# A nanobody against the OspG kinase domain-containing protein of Kosakonia

The target was an OspG kinase domain-containing protein from Kosakonia, possibly a single domain of it, and the binder was a 122-residue nanobody.

Target sequence: MYAYKKPAQPTTPSARQEPEEEAPARKHSVLRRAFERIISPFRRRSSQAKSGAGSDAHERYRKTENLIATGSIGSVYHYDDEYVMKDYSGIVDPDRKGRLRSAMNNAAAFNRLYGAGSANVMMRKTANPLQKAVSVKLRRISGASLADILAQGNIGLAEKAVARYAKGDVATQLAKKLELAGVDHNDINLGNILYDPQTDSFSLIDFDDSHLNPPGVPLNEFMVEELVRKINYYFRTFTREVNALKQA

Starting nanobody: QVQLAESGGGLVQAGGSLRLSCAASGRTSDITAMGWFRQAPGKERDFVAGIRLADGRTYYADSVKGRFTITRDNYKNTLYLQMDSLKPEDTAVYYCKGFVEDDDPGGASSVWGQGTLVTVSS

Structure prediction before any mutation:
Amino acid sequence: MYAYKKPAQPTTPSARQEPEEEAPARKHSVLRRAFERIISPFRRRSSQAKSGAGSDAHERYRKTENLIATGSIGSVYHYDDEYVMKDYSGIVDPDRKGRLRSAMNNAAAFNRLYGAGSANVMMRKTANPLQKAVSVKLRRISGASLADILAQGNIGLAEKAVARYAKGDVATQLAKKLELAGVDHNDINLGNILYDPQTDSFSLIDFDDSHLNPPGVPLNEFMVEELVRKINYYFRTFTREVNALKQA
Amino acid sequence: QVQLAESGGGLVQAGGSLRLSCAASGRTSDITAMGWFRQAPGKERDFVAGIRLADGRTYYADSVKGRFTITRDNYKNTLYLQMDSLKPEDTAVYYCKGFVEDDDPGGASSVWGQGTLVTVSS
């Protein structure tokens, strides 16, 4: 189960132009896209990385048994009891900064939302010792993504999440956290919303594409309203998919 | 898909005016809101102005209120930013952003244009 520890406050800014993700598909496509992000086209990146960056102590986490999730720009691994490691694909390109920018956005937004020190950008070795790649060490956040809940067919857990959402205030509460942190997520979807049944609460993850206001500057009303609308859109989608699973 | 293309940037003297355009194409009926953002060299990208398409409500950053006006041409699917009383601190690359929602839950996303440079000289 994929999880992060929930922090108290953010502290750092960042900004960049937002990349666009995958093409749309049918009503069932959320499951398909979420499933594909979990089981991943990582094969292209891993063949490139054939790194066997070896058995150095700080890279021992990169084993198949530790793989939690994989996606188009990177893979997430268990690191230890308190942390996960997100390994961004490809090497650092000094002229483009693309994956480094994503890692910096993710870490900065994560620290604002979950507390200073919750995320750290790190360089990692590749098979070529003259080339580096980027990783982010992230504190665990408890829960399973809404996408994972659907993909696994966990109807019991899905119904608990729907019931919590139906009590109201969830989109407003999540948008309020982003507002105060000055973080426009830019990639809200079922894979990036976690539900923790123990606390009966939701959390956001994966801030690679986020836009950050300067420190201490909340999001404006326009951005907050659009975040609420987007979060509600995905919760309505989740509810429909849960109902479809129950009818199958 | 939605594509956005900005135009209208250029060099202008302080106190002058410019009008930026953002032409939307593709599945434009999926756009629910649009906005302008700007990024000065070495600085973070900042919100400038936004418009909600359902009711036409507009939003402005405090730094541009009274000087900038956001509008949309419903027939041309084009967003405009009229920039008056320009100041050197308005110098930035201006980006158009579309907020997109469709029936494909995995496809709902934001779309950015490539940006247009505005330089305000003193």
């Amino acid at each position: 189960m994929y999880a992060y520890k929930k922090p108290a406050q953010p502290t750092t800014p960042s900004a960049r132009q937002e990349p666009e993700e995958e093409a749309p598909a049918r009503k069932h496509s959320v499951l398909r896209r979420a499933f594909e992000r979990i089981i991943s086209p990582f094969r292209r990146r891993s063949s490139q990385a054939k790194s066997g960056a070896g058995s150095d102590a700080h890279e021992r986490y990169r084993k198949t048994e530790n793989l939690i999730a994989t996606g188009s720009i990177g893979s997430v691994y268990h690191y230890d009891d308190e942390y996960v490691m997100k390994d961004y694909s490809g090497i650092v390109d000094p002229d483009r900064k693309g994956r480094l920018r994503s890692a910096m956005n993710n870490a900065a937004a994560f620290n604002r939302l979950y507390g200073a020190g919750s995320a750290n950008v790190m360089m990692r070795k590749t098979a070529n010792p003259l080339q580096k790649a980027v990783s982010v060490k992230l504190r665990r956040i408890s829960g399973a993504s809404l996408a994972d809940i659907l993909a696994q067919g966990n109807i019991g857990l899905a119904e608990k999440a729907v019931a919590r959402y139906a009590k109201g205030d969830v989109a407003t509460q999540l948008a309020k956290k982003l507002e105060l942190a000055g973080v426009d997520h830019n990639d809200i979807n079922l894979g990036n919303i976690l539900y923790d049944p123990q606390t009966d609460s939701f959390s956001l993850i994966d801030f690679d594409d986020s836009h950050l206001n300067p420190p201490g500057v909340p999001l404006n009303e326009f951005m907050v309203e659009e975040l609420v609308r987007k979060i509600n859109y995905y919760f309505r989608t989740f509810t429909r998919e849960v109902n479809a699973l129950k009818q199958a | 898909q939605v594509q956005l293309a900005e135009s209208g940037g250029g060099l202008v003297q302080a106190g002058g005016s410019l009008r930026l355009s953002c032409a939307a194409s593709g599945r434009t009926s999926d756009i629910t809101a649009m906005g302008w953002f700007r990024q000065a060299p070495g600085k973070e990208r900042d919100f400038v102005a936004g418009i909600r398409l359902a009711d036409g409500r507009t939003y402005y950053a405090d730094s541009v209120k009274g000087r900038f006006t956001i509008t949309r041409d419903n027939y041309k699917n084009t967003l405009y930013l009229q920039m008056d009383s320009l100041k050197p601190e308005d110098t930035a690359v201006y980006y158009c952003k579309g907020f997109v929602e469709d029936d494909d839950p995995g496809g709902a996303s934001s779309v950015w244009g490539q940006g247009t440079l505005v330089t305000v000289s003193s």

All structures and binding outcomes were estimated by computation, and none was measured. Residues are numbered sequentially along each chain, not by an antibody scheme.

The starting design lay along a helical stretch of the target beginning at Glu221. Binder Ala33, Phe37, Phe47, Tyr59 and Phe99 gathered around target Phe222 and Met223, while the CDR2 arginines paired with target Glu221 and Glu225. CDR3 reached from target Asp184 and Asn186 to Tyr233 and Tyr234. Each variant below was made by mutating the running best, initially this design.

1. Arg57→His/Asp104→Leu/Val111→Tyr replaced an arginine bridging target Glu221 and Glu225, an aspartate grazing target Ser29 and Tyr233, and a valine with no regular partner. The predicted verdict was destabilizing for binding. No reliable pose emerged. Lost salt bridges were a plausible cause, although no mutation was tested alone.

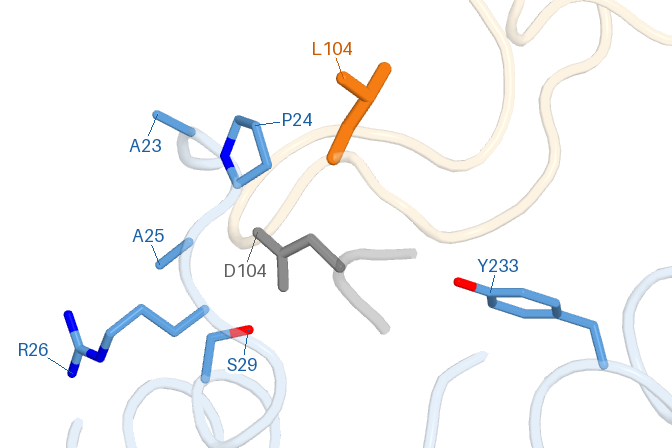
Asp104→Leu on the earlier pose, with the old side chain gray, the new one orange, and target residues including Ser29 and Tyr233 blue. Dashes in these pictures mark polar contacts in a single prediction; a bond that most other predictions lack is treated as absent in the text.

2. Arg52→Tyr/Asp103→His/Pro105→Ser altered, respectively, a salt bridge to target Glu225, a light contact with target Tyr233, and packing against target Val30, Tyr234 and Thr237. The computed consequence was weakened binding. The variant could not be placed with certainty, but losing a positive charge beside a glutamate may have contributed.

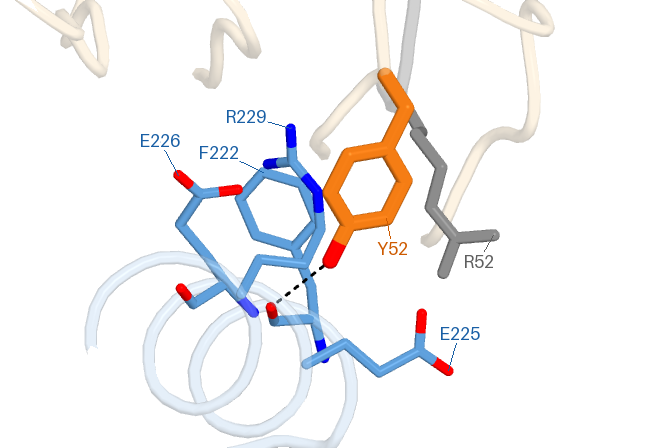
Arg52→Tyr with target Phe222, Glu225, Glu226 and Arg229.

3. In Asp104→Gly/Gly107→Val/Ser110→His, the aspartate had brushed target Ser29 and Tyr233, the serine had brushed target Asn186 and Lys230, and the glycine had no lasting contact. Predicted binding was, tentatively, unchanged. His110 settled against target Asn186, while binder Arg45 lost its packing on target His211, perhaps an even exchange.

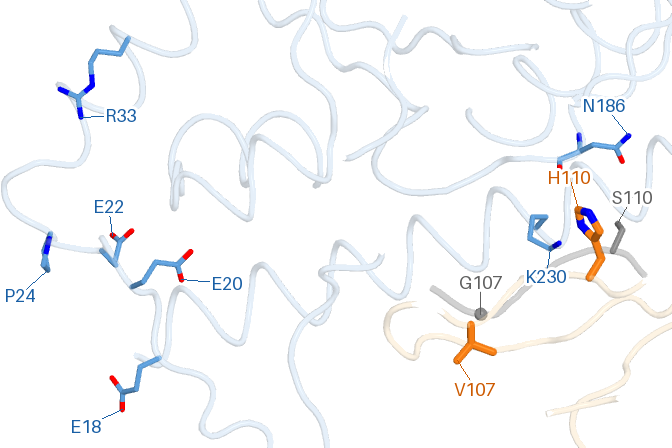
Ser110→His and Gly107→Val with target residues including Arg33, Asn186 and Lys230.

4. Ser110→Pro changed only the serine bordering target Asn186 and Lys230. With proline introduced, binding was expected to stay about the same. The ring rested on target Asn186, a contact that was apparently insufficient by itself.

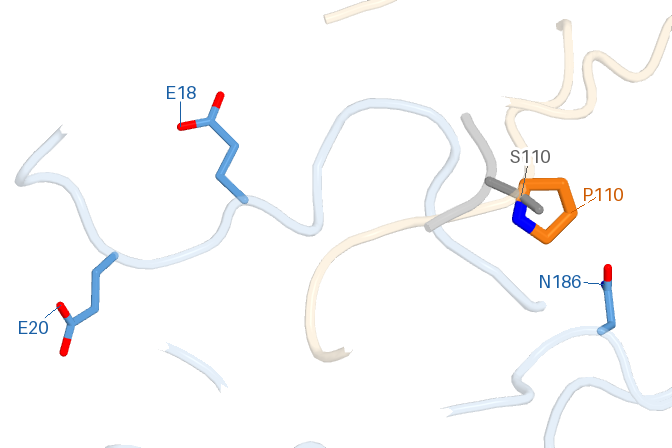
Ser110→Pro with target Glu18, Glu20 and Asn186.

5. Arg27→Trp replaced a CDR1 residue with no persistent target contact. Modelled engagement likely remained steady. The tryptophan found no partner either, suggesting a position outside the interface, although a shift in pose let binder Ser109 hydrogen-bond to the backbone of target Asn186.

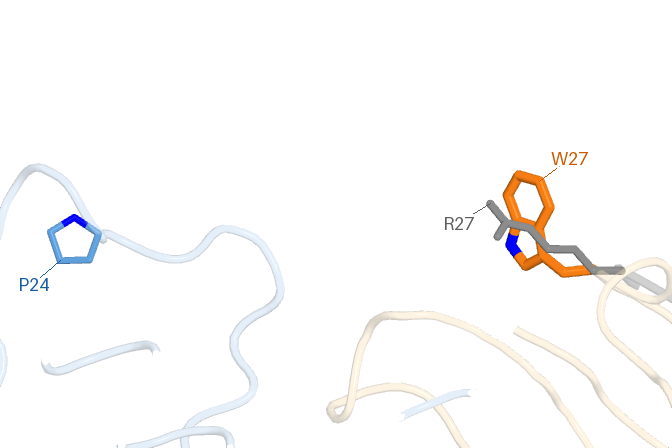
Arg27→Trp with target Pro24.

6. Thr32→Trp/Tyr59→Trp/Pro105→Lys replaced a threonine skimming target Glu226 and Arg229, a tyrosine lying on target Glu221 and Phe222 and hydrogen-bonding to Glu225, and the proline against target Tyr234. The change was computed to destabilize binding. No dependable pose resulted. Tryptophan at 59 may have fitted poorly, being larger and lacking the hydroxyl, but its effect was not isolated.

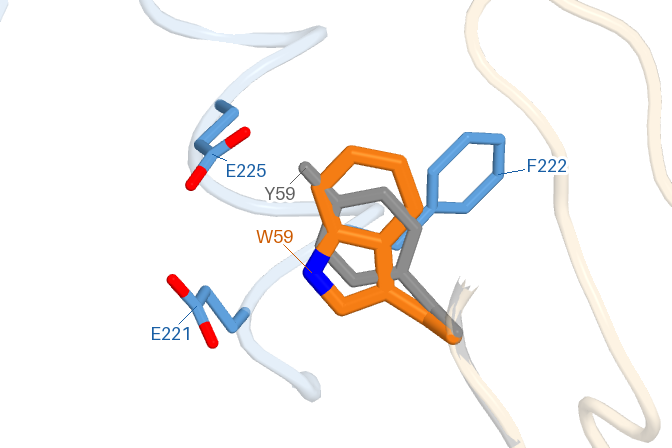
Tyr59→Trp on the earlier pose, with target Glu221, Phe222 and Glu225.

7. In Ala33→His/Met34→Phe/Ala108→Arg, Ala33 had rested on target Phe222 and Glu226, while the others grazed target Phe222 and Tyr234, respectively. The predicted consequence was preserved binding. His33 hydrogen-bonded to target Glu225 and Arg229, and Arg108 met target Glu21. Binder Lys97 traded target Asp184 for Glu226, and binder Arg57 lost its bridge to target Glu225, so gains and losses may have cancelled.

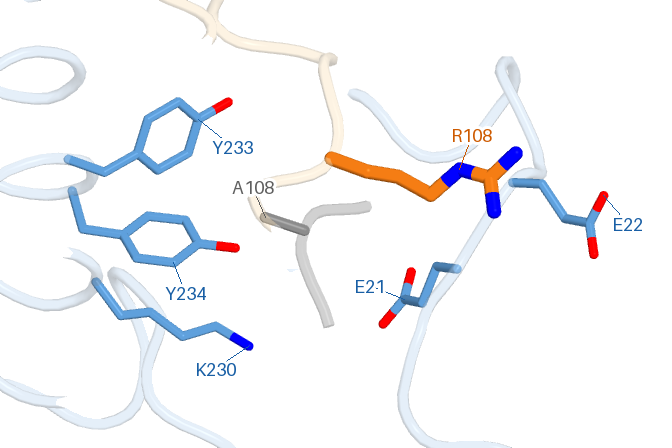
Ala108→Arg with target residues including Glu21 and Tyr234.

8. Gly50→Gln added a side chain where the binder only just reached target Phe222. Predicted binding was, tentatively, reduced. The pose was unresolved, but glycine probably left room for the target's ring that glutamine would crowd.

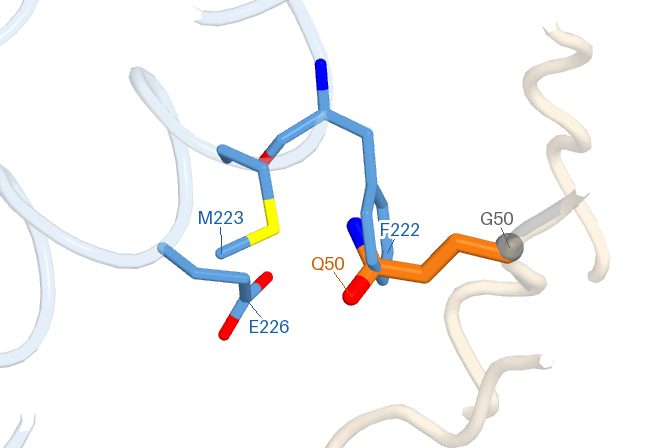
Gly50→Gln on the earlier pose, with target Phe222, Met223 and Glu226.

9. Ser110→Val again replaced the serine near target Asn186 and Lys230. With valine introduced, binding was expected to improve, and this variant succeeded the starting design as the running best. Valine lay against target Asn186 in a shifted pose. Histidine and proline had done so without benefit, so its compact, β-branched shape may have mattered more than the contact.

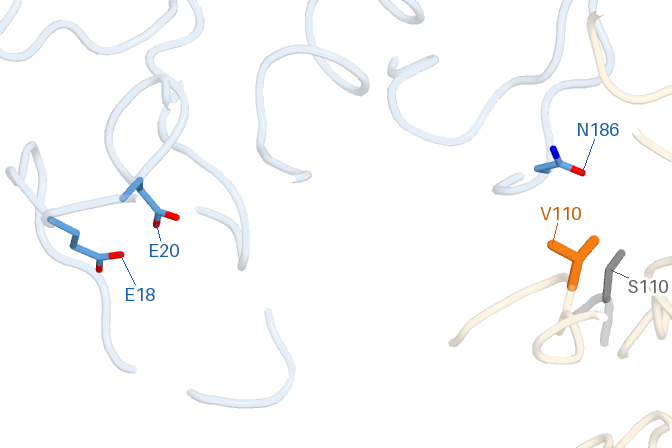
Ser110→Val with target Glu18, Glu20 and Asn186.

10. Pro105→Arg replaced a proline that, in the new pose, no longer held a steady target contact. Modelled engagement likely faded. Arginine found no partner, and binder Val100 lost a backbone hydrogen bond to target Lys230, although binder Ala108 gained contacts with target Lys230 and Tyr234. Removing proline may have rearranged the loop unfavorably.

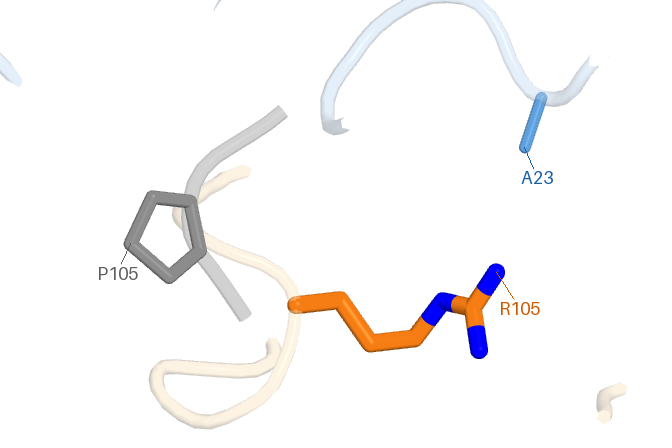
Pro105→Arg on the new pose, with target Ala23.

11. Pro105→Arg/Gly107→Asp/Ala108→Tyr changed CDR3 positions of which only Gly107 even grazed the target, at Tyr234. The predicted verdict was strongly stabilizing for binding, and all three mutations were carried forward. Tyr108 packed against target Arg229, Lys230, Tyr233 and Tyr234 and hydrogen-bonded to target Glu226, while Asp107 hydrogen-bonded to both target tyrosines. Some contacts elsewhere were lost. Since Arg105 remained unpartnered and had been unfavorable alone, the gain probably arose at 107, 108 or both.

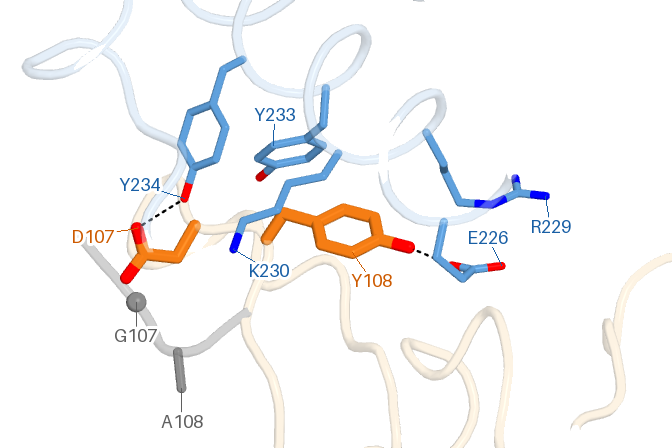
Ala108→Tyr and Gly107→Asp on the new pose, with target Glu226, Arg229, Lys230, Tyr233 and Tyr234.

12. Arg57→Trp/Tyr59→Ile/Phe99→Leu removed salt bridges to target Glu221 and Glu225, together with two aromatic rings lying against target Phe222. The computed consequence was greatly weakened binding. No trustworthy pose remained, plausibly because charge pairing and aromatic packing were disturbed at once.

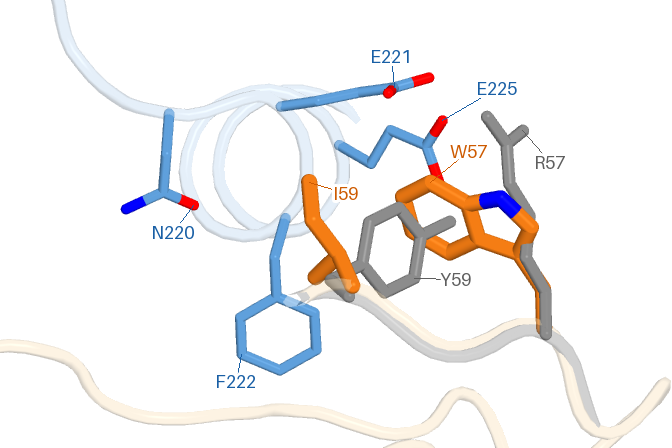
Tyr59→Ile and Arg57→Trp on the earlier pose, with target Asn220, Glu221, Phe222 and Glu225.

13. In Gly35→Val/Glu101→Leu/Ser109→Tyr, only the glutamate had regular partners, target Tyr233 and Arg236. Predicted binding was, tentatively, improved, and the variant became the running best. Val35 reached target Phe222 as binder Ala33 and Phe99 withdrew from it. Leu101 stayed on target Tyr233 without the salt bridge to Arg236, and Tyr109 skimmed target Lys230. Better nonpolar packing was a possible reason, though no single mutation could be credited.

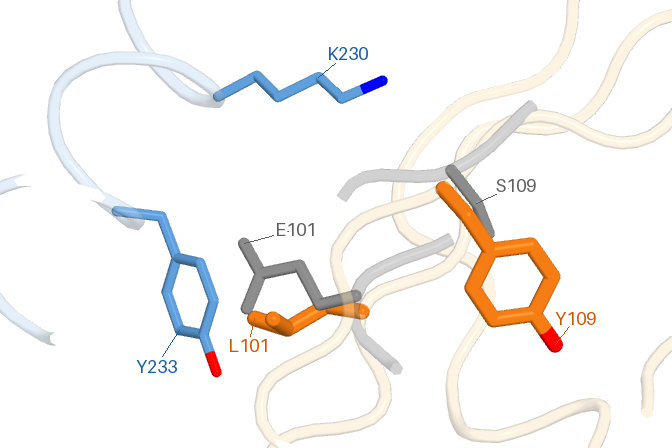
Glu101→Leu and Ser109→Tyr on the new pose, with target Lys230 and Tyr233.

14. Val110→Ser restored the original residue where valine now only brushed target Asn186 and Lys230. With serine back, binding was expected to weaken. Serine made the same faint contacts, while binder Tyr108 exchanged a backbone hydrogen bond to target Lys230 for a hydrogen bond to target Glu226. This again suggested that valine acted by shaping CDR3.

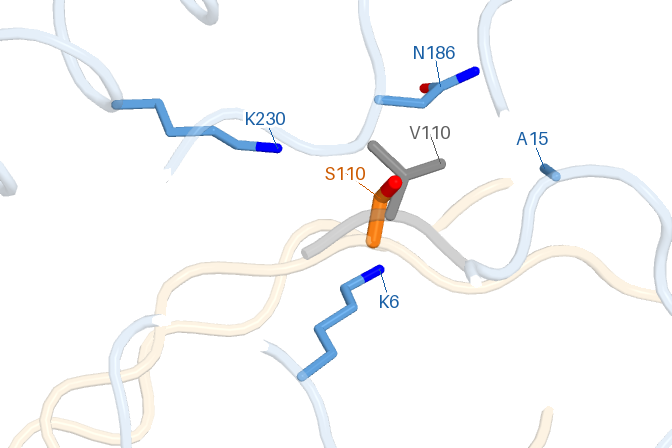
Val110→Ser with target residues including Asn186 and Lys230.

15. Asp103→Glu/Asp107→Thr/Val110→Ser combined that reversion with changes to two aspartates. Asp103 had engaged target Tyr233 and Arg240, and Asp107 had come to pair with target Arg33. Modelled engagement likely faded. Both salt bridges disappeared, although Ser110 hydrogen-bonded to target Lys230. Because the reversion was unfavorable alone, the cost of losing the aspartates remained uncertain.

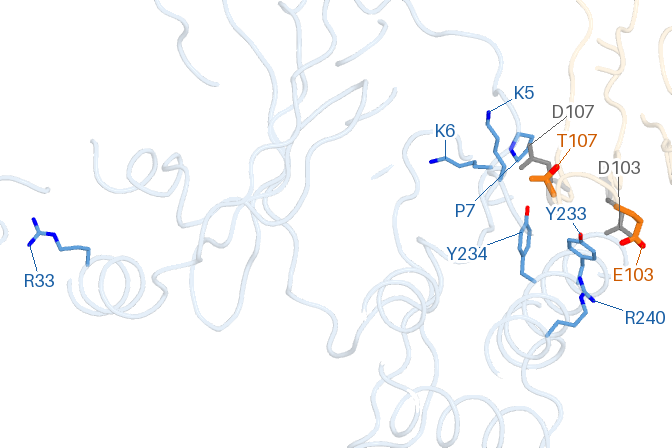
Asp107→Thr and Asp103→Glu with target residues including Arg33, Tyr233, Tyr234 and Arg240.

16. Gly50→Leu/Arg52→Pro/Tyr108→Trp replaced the glycine beside target Phe222, an arginine bridging target Glu225 and Glu226, and the tyrosine against target Lys230, Tyr233 and Tyr234. The predicted verdict was strongly destabilizing for binding. The complex could not be modelled reliably. Crowding at 50, lost charge at 52 and a larger ring at 108 were all possible causes.

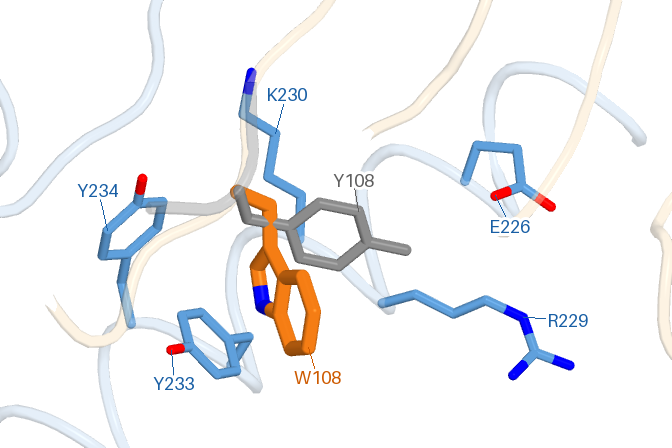
Tyr108→Trp on the earlier pose, with target residues including Lys230, Tyr233 and Tyr234.

The best design overall was variant 13, predicted to bind far better than the start. It carried Gly35→Val/Glu101→Leu/Pro105→Arg/Gly107→Asp/Ala108→Tyr/Ser109→Tyr/Ser110→Val.

Final nanobody: QVQLAESGGGLVQAGGSLRLSCAASGRTSDITAMVWFRQAPGKERDFVAGIRLADGRTYYADSVKGRFTITRDNYKNTLYLQMDSLKPEDTAVYYCKGFVLDDDRGDYYVVWGQGTLVTVSS

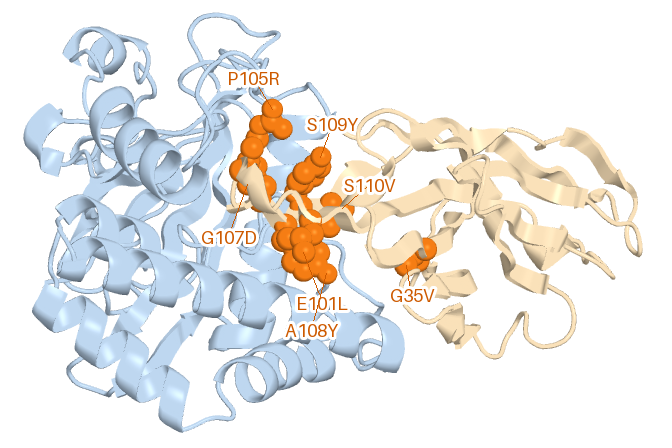
The final complex, with the target pale blue, the binder pale orange, and side chains differing from the start as orange spheres.

The predictions favored a binder that enclosed target Phe222 and Met223 with nonpolar and aromatic side chains, here Val35, Phe37, Phe47, Tyr59 and Phe99, with glycine leaving room at 50. Around this core, binder Arg52 and Arg57 met target Glu221, Glu225 and Glu226, and binder Lys97 met target Asp184.

In CDR3, they favored tyrosine at 108 and leucine at 101 against target Tyr233, with aspartates at 103 and 107 facing target Arg240 and Arg33, although these positions were tested only in combinations. Valine at 110 was the one gain demonstrated alone. The predictions argued against bulk at 50, a return to serine at 110, arginine at 105 by itself, and combinations that removed the CDR2 arginines or Tyr59.